# Notebook: single and paired swaps on a 67-residue minibinder against a DUF7079 family protein

Target, DUF7079 family protein from Motilimonas (possibly one domain of it): MENKLQQASFDYQHCYSVWQLLSELYLDNELEQQTLVYLAQRLKNTEFSLVQLEQMLLTQVHPVLHWNLLSVAGEWTYFEATSLQDAINDYLTEQQSVRGKLKHLVTWPWRRYSQTLVSQDWLRVKALYEDLKP

Starting minibinder: DDEEEKEIRRIRRKLRRLRGVVEYFEFPPEIAEAFDLLLAAPDDAFRDPAVRALYKAVIELIAERLR

Backbone model:
């Protein structure tokens, strides 16, 4: 039990760089091939498998950042690291409550549809990730 | 003007991304028609602050309906 609590705290700290990398999929800028290659290389250098990275995208990053796809405030070109970390941590904490779980259920239509808006770029990153040597 | 051109490209990307959303979620005709006008507008139209304001208003209306 103690190691799992310490591991969970350590996992969140290691997650920060992954969250920042995955957040690029939600910016208003077009993702050039060179940027996608860079993202795949950086993700490959993390300690997480592709399956874990996809789960982090779908369960930690997307639920927070898919709303940016409907935002015009600031026309985002990057996400400030501390703000991103706070937003995702707040979401993950909220999900431990009954109210948060209910909110998650009722907001699923836009959340699920919006996965298709980032899926092409994510598929490109995954393919590049898989082409990189272990 | 490099900054203005970059902003117009970001507006064009968001409009392209949301085209499928407007088609899939069946918005009221006035919202869908305004969105189509923005999508069809030439890049130069977005140099006009009034057109940018319309763009922002239409996107916010879309967001309100999806929340």
């Amino acid at each position: 039990m103690e190691n799992k609590l310490q591991q969970a705290s350590f996992d969140y700290q290691h997650c920060y760089s992954v969250w920042q990398l995955l957040s690029e999929l939600y910016l208003d800028n077009e993702l050039e091939q060179q940027t996608l290659v860079y993202l795949a290389q950086r993700l490959k250098n993390t300690e997480f498998s592709l399956v874990q990275l996809e789960q982090m995208l779908l369960t930690q990053v997307h639920p927070v950042l898919h709303w940016n796809l409907l935002s015009v405030a600031g026309e985002w070109t990057y996400f400030e690291a501390t703000s991103l970390q706070d937003a995702i941590n707040d979401y993950l904490t909220e999900q431990q409550s009954v109210r948060g779980k209910l909110k998650h259920l009722v907001t699923w239509p836009w959340r699920r549809y919006s996965q298709t808006l980032v899926s092409q770029d994510w598929l490109r990153v995954k393919a590049l990730y898989e082409d990189l040597k272990p | 003007d490099d900054e203005e051109e970059k902003e117009i490209r970001r507006i064009r990307r968001k409009l392209r991304r949301l085209r499928g959303v407007v088609e899939y979620f069946e918005f009221p005709p006035e919202i869908a028609e305004a969105f189509d006008l923005l999508l069809a507008a030439p890049d130069d139209a977005f140099r006009d602050p009034a057109v940018r304001a319309l763009y922002k208003a239409v996107i916010e209306l879309i967001a309100e309906r999806l929340r």

## The site and the starting interface

The structures and binding outcomes in these notes all came from computation; none was measured in a laboratory.

The target's site combined two kinds of surface. One was greasy and aromatic, built from L69, L70, W110, Y113 and L117, with P109 beside them. The other was a pair of loops: L27 to E30, which carried the acids D28 and E30, and S71 to G74, which offered V72 and exposed backbone.

The starting binder met this site with helices 1 and 4. From helix 1, R10, R13, K14, R16 and R17 reached the acidic loop and nearby backbone, while L18, V21, Y24 and F25 covered the greasy surface. From helix 4, Y55, K56, I59, A63 and L66 lay along V72, L70 and W110. The binder's R67, just past that helix, rested against the target's W67.

Each step below was compared with the baseline, the best design so far.

## Step 1: I59T

With I59T introduced, the predicted verdict for binding was impairment, and the baseline stayed as it was. I59, on helix 4, had sat against the target's L70 and V72. The model could not place the variant reliably, so T59's contacts are unknown. Threonine is smaller and more polar than isoleucine, which probably suited this greasy spot less well.

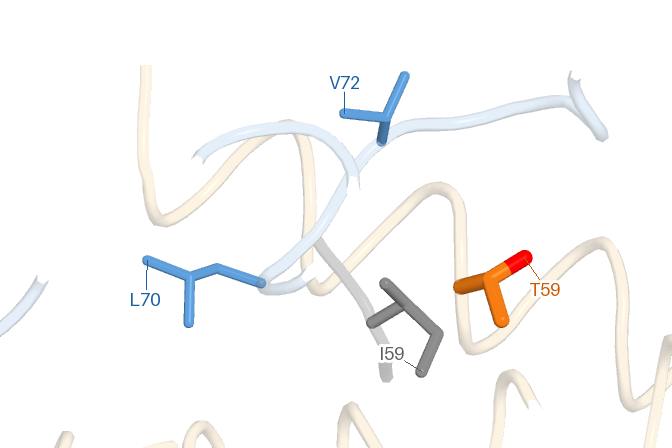
Close-up of I59T, with the old side chain in gray, the new one in orange and the target's L70 and V72 in blue. In every panel, a dashed line is a polar contact in that particular model; the discussion ignores those that don't recur across predictions.

## Step 2: Y55A

For binding to the target, Y55A was predicted to be detrimental, so the baseline was kept. Y55, also on helix 4, had covered the target's V72 and hydrogen-bonded to E75. No dependable pose came back for the variant. Alanine has neither an aromatic ring nor a hydroxyl, so both contacts were likely lost.

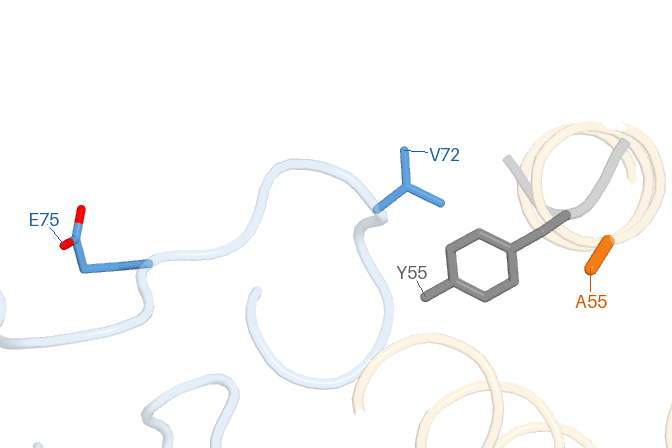
Close-up of Y55A with the target's V72 and E75.

## Step 3: K14L

Against the target, the K14L variant was predicted to perform worse than the baseline, which did not change. On helix 1, K14 had formed a salt bridge with the target's D28 and hydrogen bonds to the backbone of N68, L69 and S71. The variant's pose was too uncertain to read. Leucine has no charge and cannot hydrogen-bond through its side chain, a plausible reason for the loss.

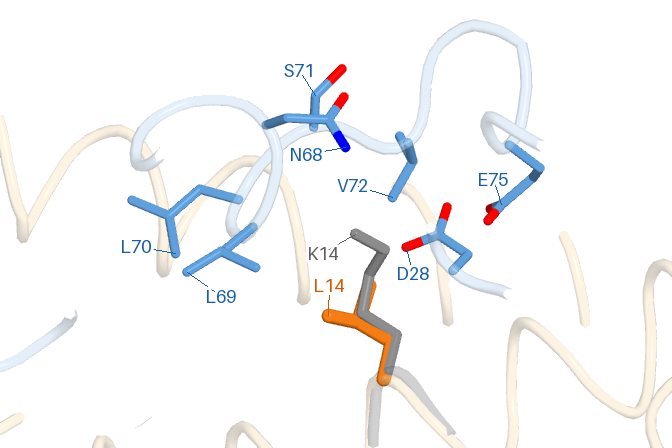
Close-up of K14L, laid onto the earlier design's pose, with the target's D28, N68, L69, L70, S71, V72 and E75.

## Step 4: R10V

With R10V introduced, binding was expected to be impaired, and the baseline carried on unchanged. R10, near the start of helix 1, had lain against the target's D28 and T77. Where V10 would sit could not be modelled with confidence. Valine is shorter and uncharged, so it probably made a poorer neighbor for the acidic D28.

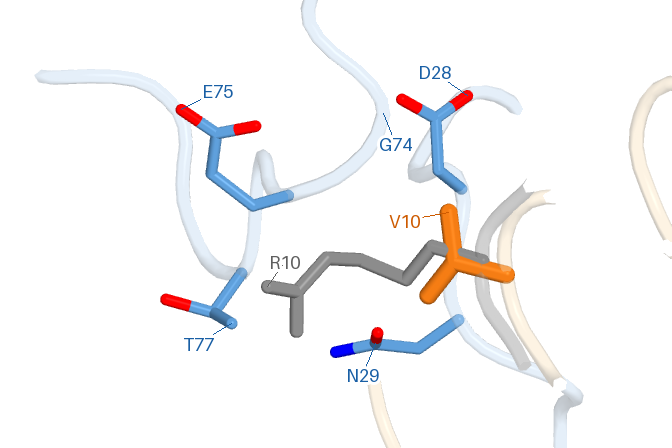
Close-up of R10V with the target's D28, N29, G74, E75 and T77.

## Step 5: R17I

For binding to the target, R17I was computed to be detrimental, and it was not carried forward. The side chain of R17, on helix 1, had hydrogen-bonded to the backbone of the target's L25 and L27 while lying against L69. The variant had no trustworthy pose. Isoleucine could still offer greasy contact, but not those hydrogen bonds, which may be what counted.

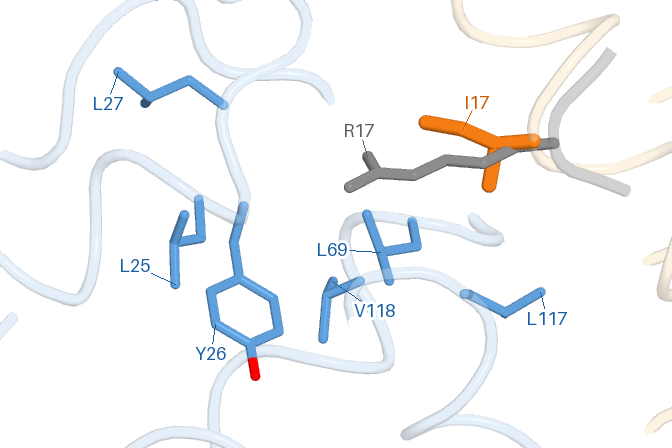
Close-up of R17I with the target's L25, Y26, L27, L69, L117 and V118.

## Step 6: L66V

Against the target, the L66V variant was predicted to perform worse than the baseline, which stayed in place. L66, at the end of helix 4, had touched both L70 and W110 of the target. The modelled position of V66 was not reliable enough to compare. Valine is greasy too, but smaller, so it probably filled this spot less fully.

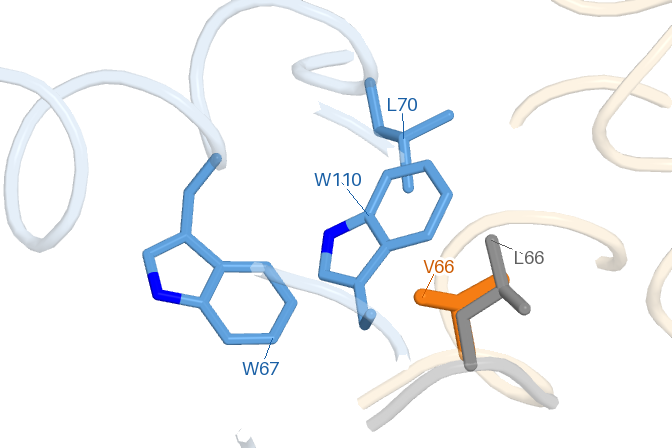
Close-up of L66V with the target's W67, L70 and W110.

## Step 7: K14Y/F25W

With K14Y/F25W introduced, the predicted verdict for binding was impairment, and neither swap was kept. K14 had its salt bridge with the target's D28 and its backbone hydrogen bonds; F25, further along helix 1, had met P109, W110 and Y113. The pair yielded no pose worth interpreting. Tyrosine lacks lysine's positive charge, a likely handicap beside D28, but the two swaps came together and their shares cannot be separated.

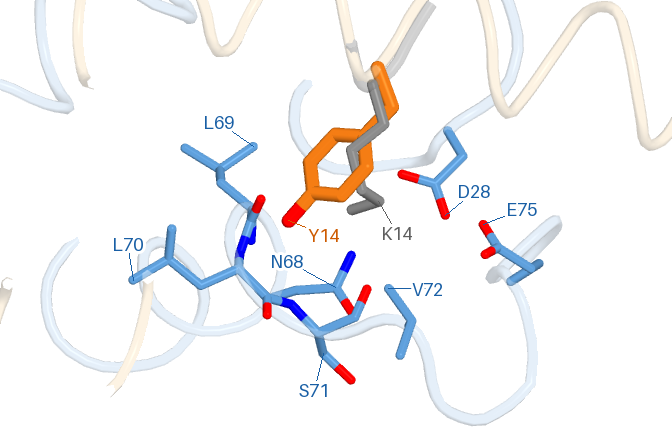
Close-up of K14Y, laid onto the earlier design's pose, with the target's D28, N68, L69, L70, S71, V72 and E75.

## Step 8: V21A/K56Y

For binding to the target, V21A/K56Y was predicted to be detrimental, so the baseline held. V21, on helix 1, had nestled against the target's W110 and Y113, and K56, on helix 4, had rested on V72. Again the model settled on no clear placement. Alanine's smaller side chain may have covered the aromatic pair less well, though K56Y could equally have been at fault.

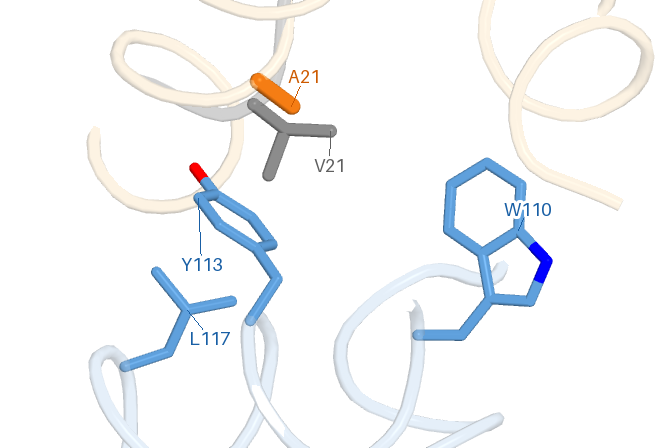
Close-up of V21A with the target's W110, Y113 and L117.

## Step 9: R13F

Against the target, the R13F variant was predicted to perform far better than the baseline, and it became the new baseline. R13, on helix 1, had made salt bridges with the target's E30 and D121, hydrogen bonds to the backbone of D28 and N29, and side-chain contact with D28, N29 and E30. F13 kept only that last set. Elsewhere, R10 gained a hydrogen bond to N29 and R17 reached L117, while R67 lost its contact with the target's W67. Phenylalanine's broad ring may suit this loop, but the contacts do not explain so large a gain.

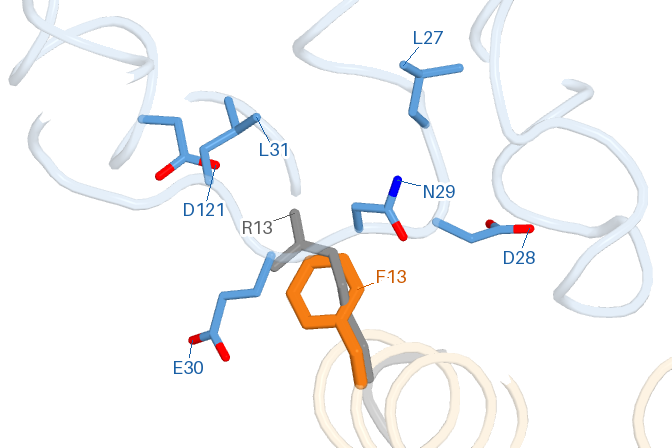
Close-up of R13F with the target's L27, D28, N29, E30, L31 and D121.

## Step 10: Y55W

With Y55W introduced, the predicted verdict for binding was improvement, and the swap joined the baseline. In the R13F design, Y55 had covered the target's V72 and hydrogen-bonded to the backbone of A73. W55 made only light contact with V72 and A73. Meanwhile L18 and I59 gained contact with L70, and R17 lost its hydrogen bond to the backbone of L27. Tryptophan's larger aromatic surface may have helped, although its own faint contacts leave the gain largely unexplained.

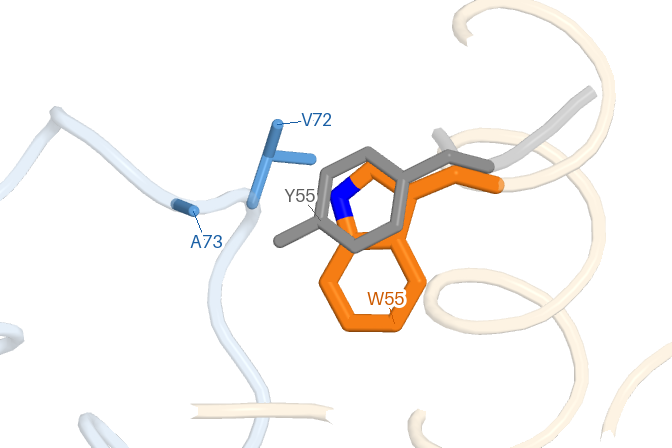
Close-up of Y55W with the target's V72 and A73.

## Step 11: E7L/E33R

For binding to the target, E7L/E33R was predicted to be beneficial, and both swaps entered the baseline. Neither E7, on helix 1, nor E33, on helix 2, had held a lasting contact with the target. Afterwards L7 grazed A73 and G74, while R33 still had no steady partner. An uncharged, greasy leucine may fit beside A73 better than glutamate did, but the pair was never split, so neither swap can claim the gain.

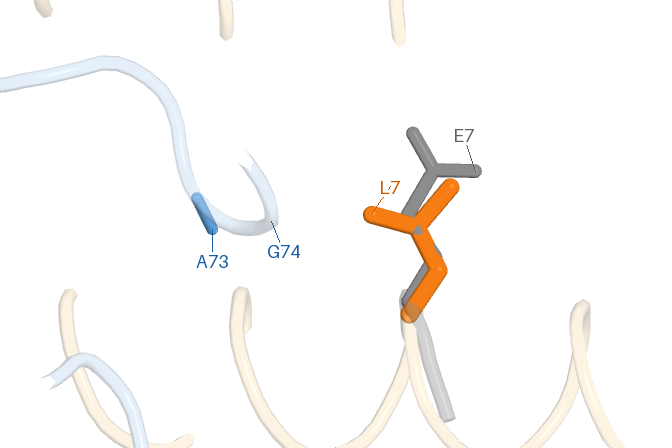
Close-up of E7L with the target's A73 and G74.

## Step 12: F25D/R67Y

Against the target, the F25D/R67Y variant was predicted to perform far worse than the baseline, which was retained. F25 had met the target's P109, W110 and Y113, and the binder's R67 had lain on the target's W67. The variant could not be posed with any certainty. Aspartate put a negative charge where a greasy ring had been, a probable cause of much of the damage, though R67Y's part is unknown.

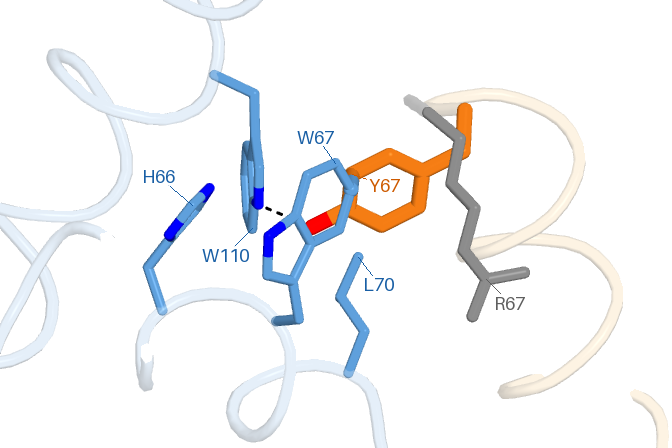
Close-up of R67Y with the target's H66, W67, L70 and W110.

## Step 13: E60V

With E60V introduced, binding was predicted to be impaired, and the baseline remained. E60, on helix 4, had rested against the target's V72. V60 held no steady contact, although W55 gained one with A73. Valine is shorter than glutamate, which may be why it lost touch with V72, even though its chemistry looks friendlier to that residue.

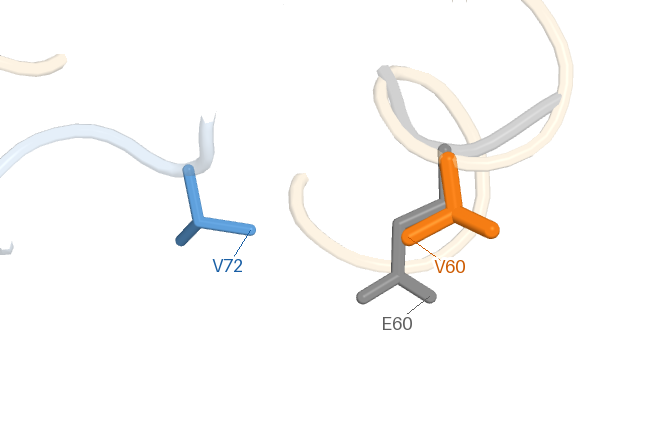
Close-up of E60V with the target's V72.

## Step 14: R67F

For binding to the target, R67F was modelled as detrimental, and R67 stayed in the baseline. F67 still lay against the target's W67, just as arginine had. The one recorded loss was elsewhere: K14's hydrogen bond to the backbone of S71. Phenylalanine gave up arginine's positive charge, but the contacts at this position do not show why that would matter.

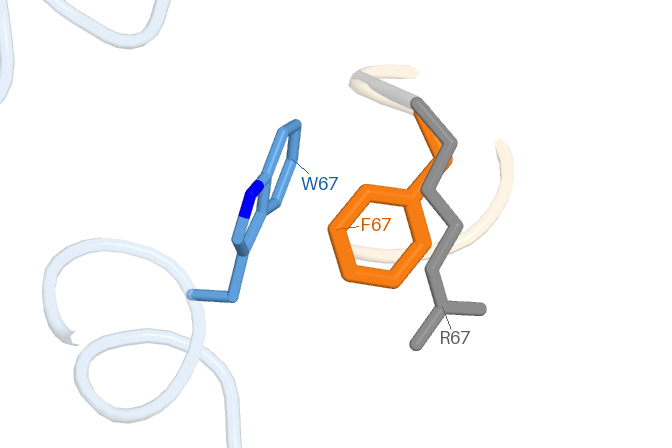
Close-up of R67F with the target's W67.

## Step 15: L66A

Against the target, the L66A variant was predicted to perform far worse than the baseline, so it was dropped. L66 had touched L70 and W110; A66 kept W110 alone. F25 lost P109 and Y113, and K14 lost its hydrogen bond to the backbone of S71. New contacts from R10 to T77, and backbone hydrogen bonds from G20 and V21 to Y113, evidently did not compensate. Alanine was probably too small to fill leucine's place.

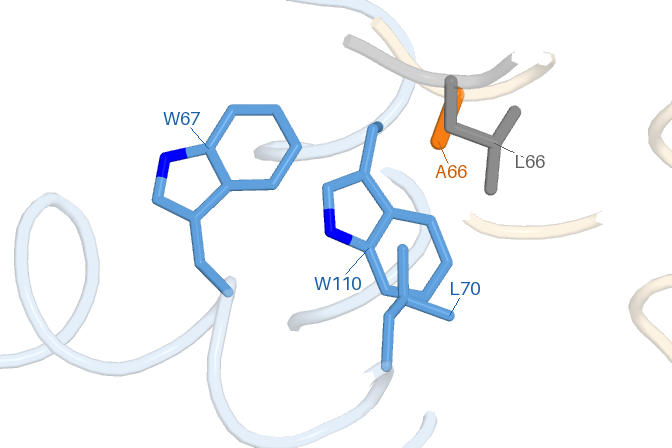
Close-up of L66A with the target's W67, L70 and W110.

## Step 16: I59V

With I59V introduced, the predicted verdict for binding was impairment, and the baseline kept I59. Isoleucine had touched the target's L70 and V72; V59 held V72, added S71 and lost L70. L18 also lost L70, F25 lost P109, and K14 no longer lay against D28. Gains by R10, G20 and V21 did not offset this in the prediction. Valine's slightly smaller side chain may explain the lost reach to L70.

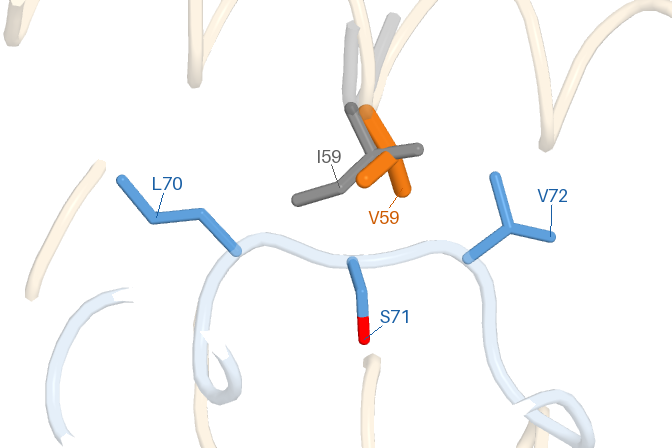
Close-up of I59V with the target's L70, S71 and V72.

## The resulting design

The best design carried R13F, Y55W, E7L and E33R, and was predicted to bind far better than the starting one: DDEEEKLIRRIRFKLRRLRGVVEYFEFPPEIARAFDLLLAAPDDAFRDPAVRALWKAVIELIAERLR

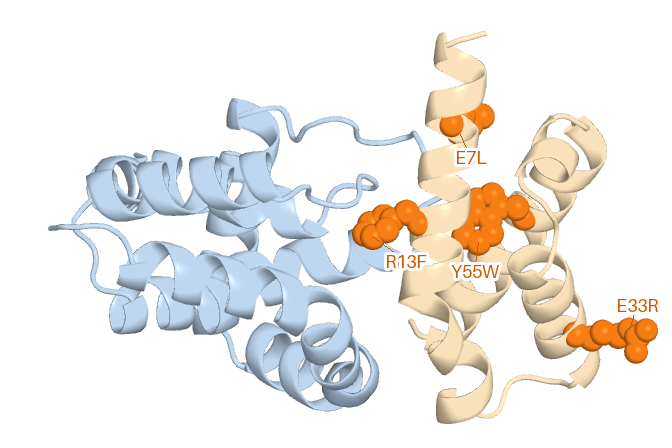
The whole final complex, with the target in pale blue, the binder in pale orange and the side chains that differ from the start as orange spheres.

## What this target wants from a binder

The predictions favor a binder that keeps a full greasy side chain against L70 and W110. At position 66, valine was worse than leucine and alanine far worse; at position 59, both threonine and valine fell short of isoleucine. Small trims there are best avoided.

Facing D28 and the nearby backbone, they favor long, positively charged side chains at 10, 14 and 17. Uncharged replacements lost at all three, although K14Y was tested only alongside F25W. Charge was not favored everywhere, however: at 13, beside D28, N29 and E30, phenylalanine was far better than arginine.

Near V72 and A73, position 55 favored a large aromatic, with tryptophan ahead of tyrosine and alanine behind it. E60 was better left alone than changed to valine. Leucine at 7 is promising but unproven, since it arrived with E33R.

Against P109, W110 and Y113, phenylalanine at 25 and valine at 21 remain the favored choices, but with less certainty, because every change there was paired with another. Arginine at 67, against the target's W67, was predicted to be better than phenylalanine, for reasons the contacts leave open.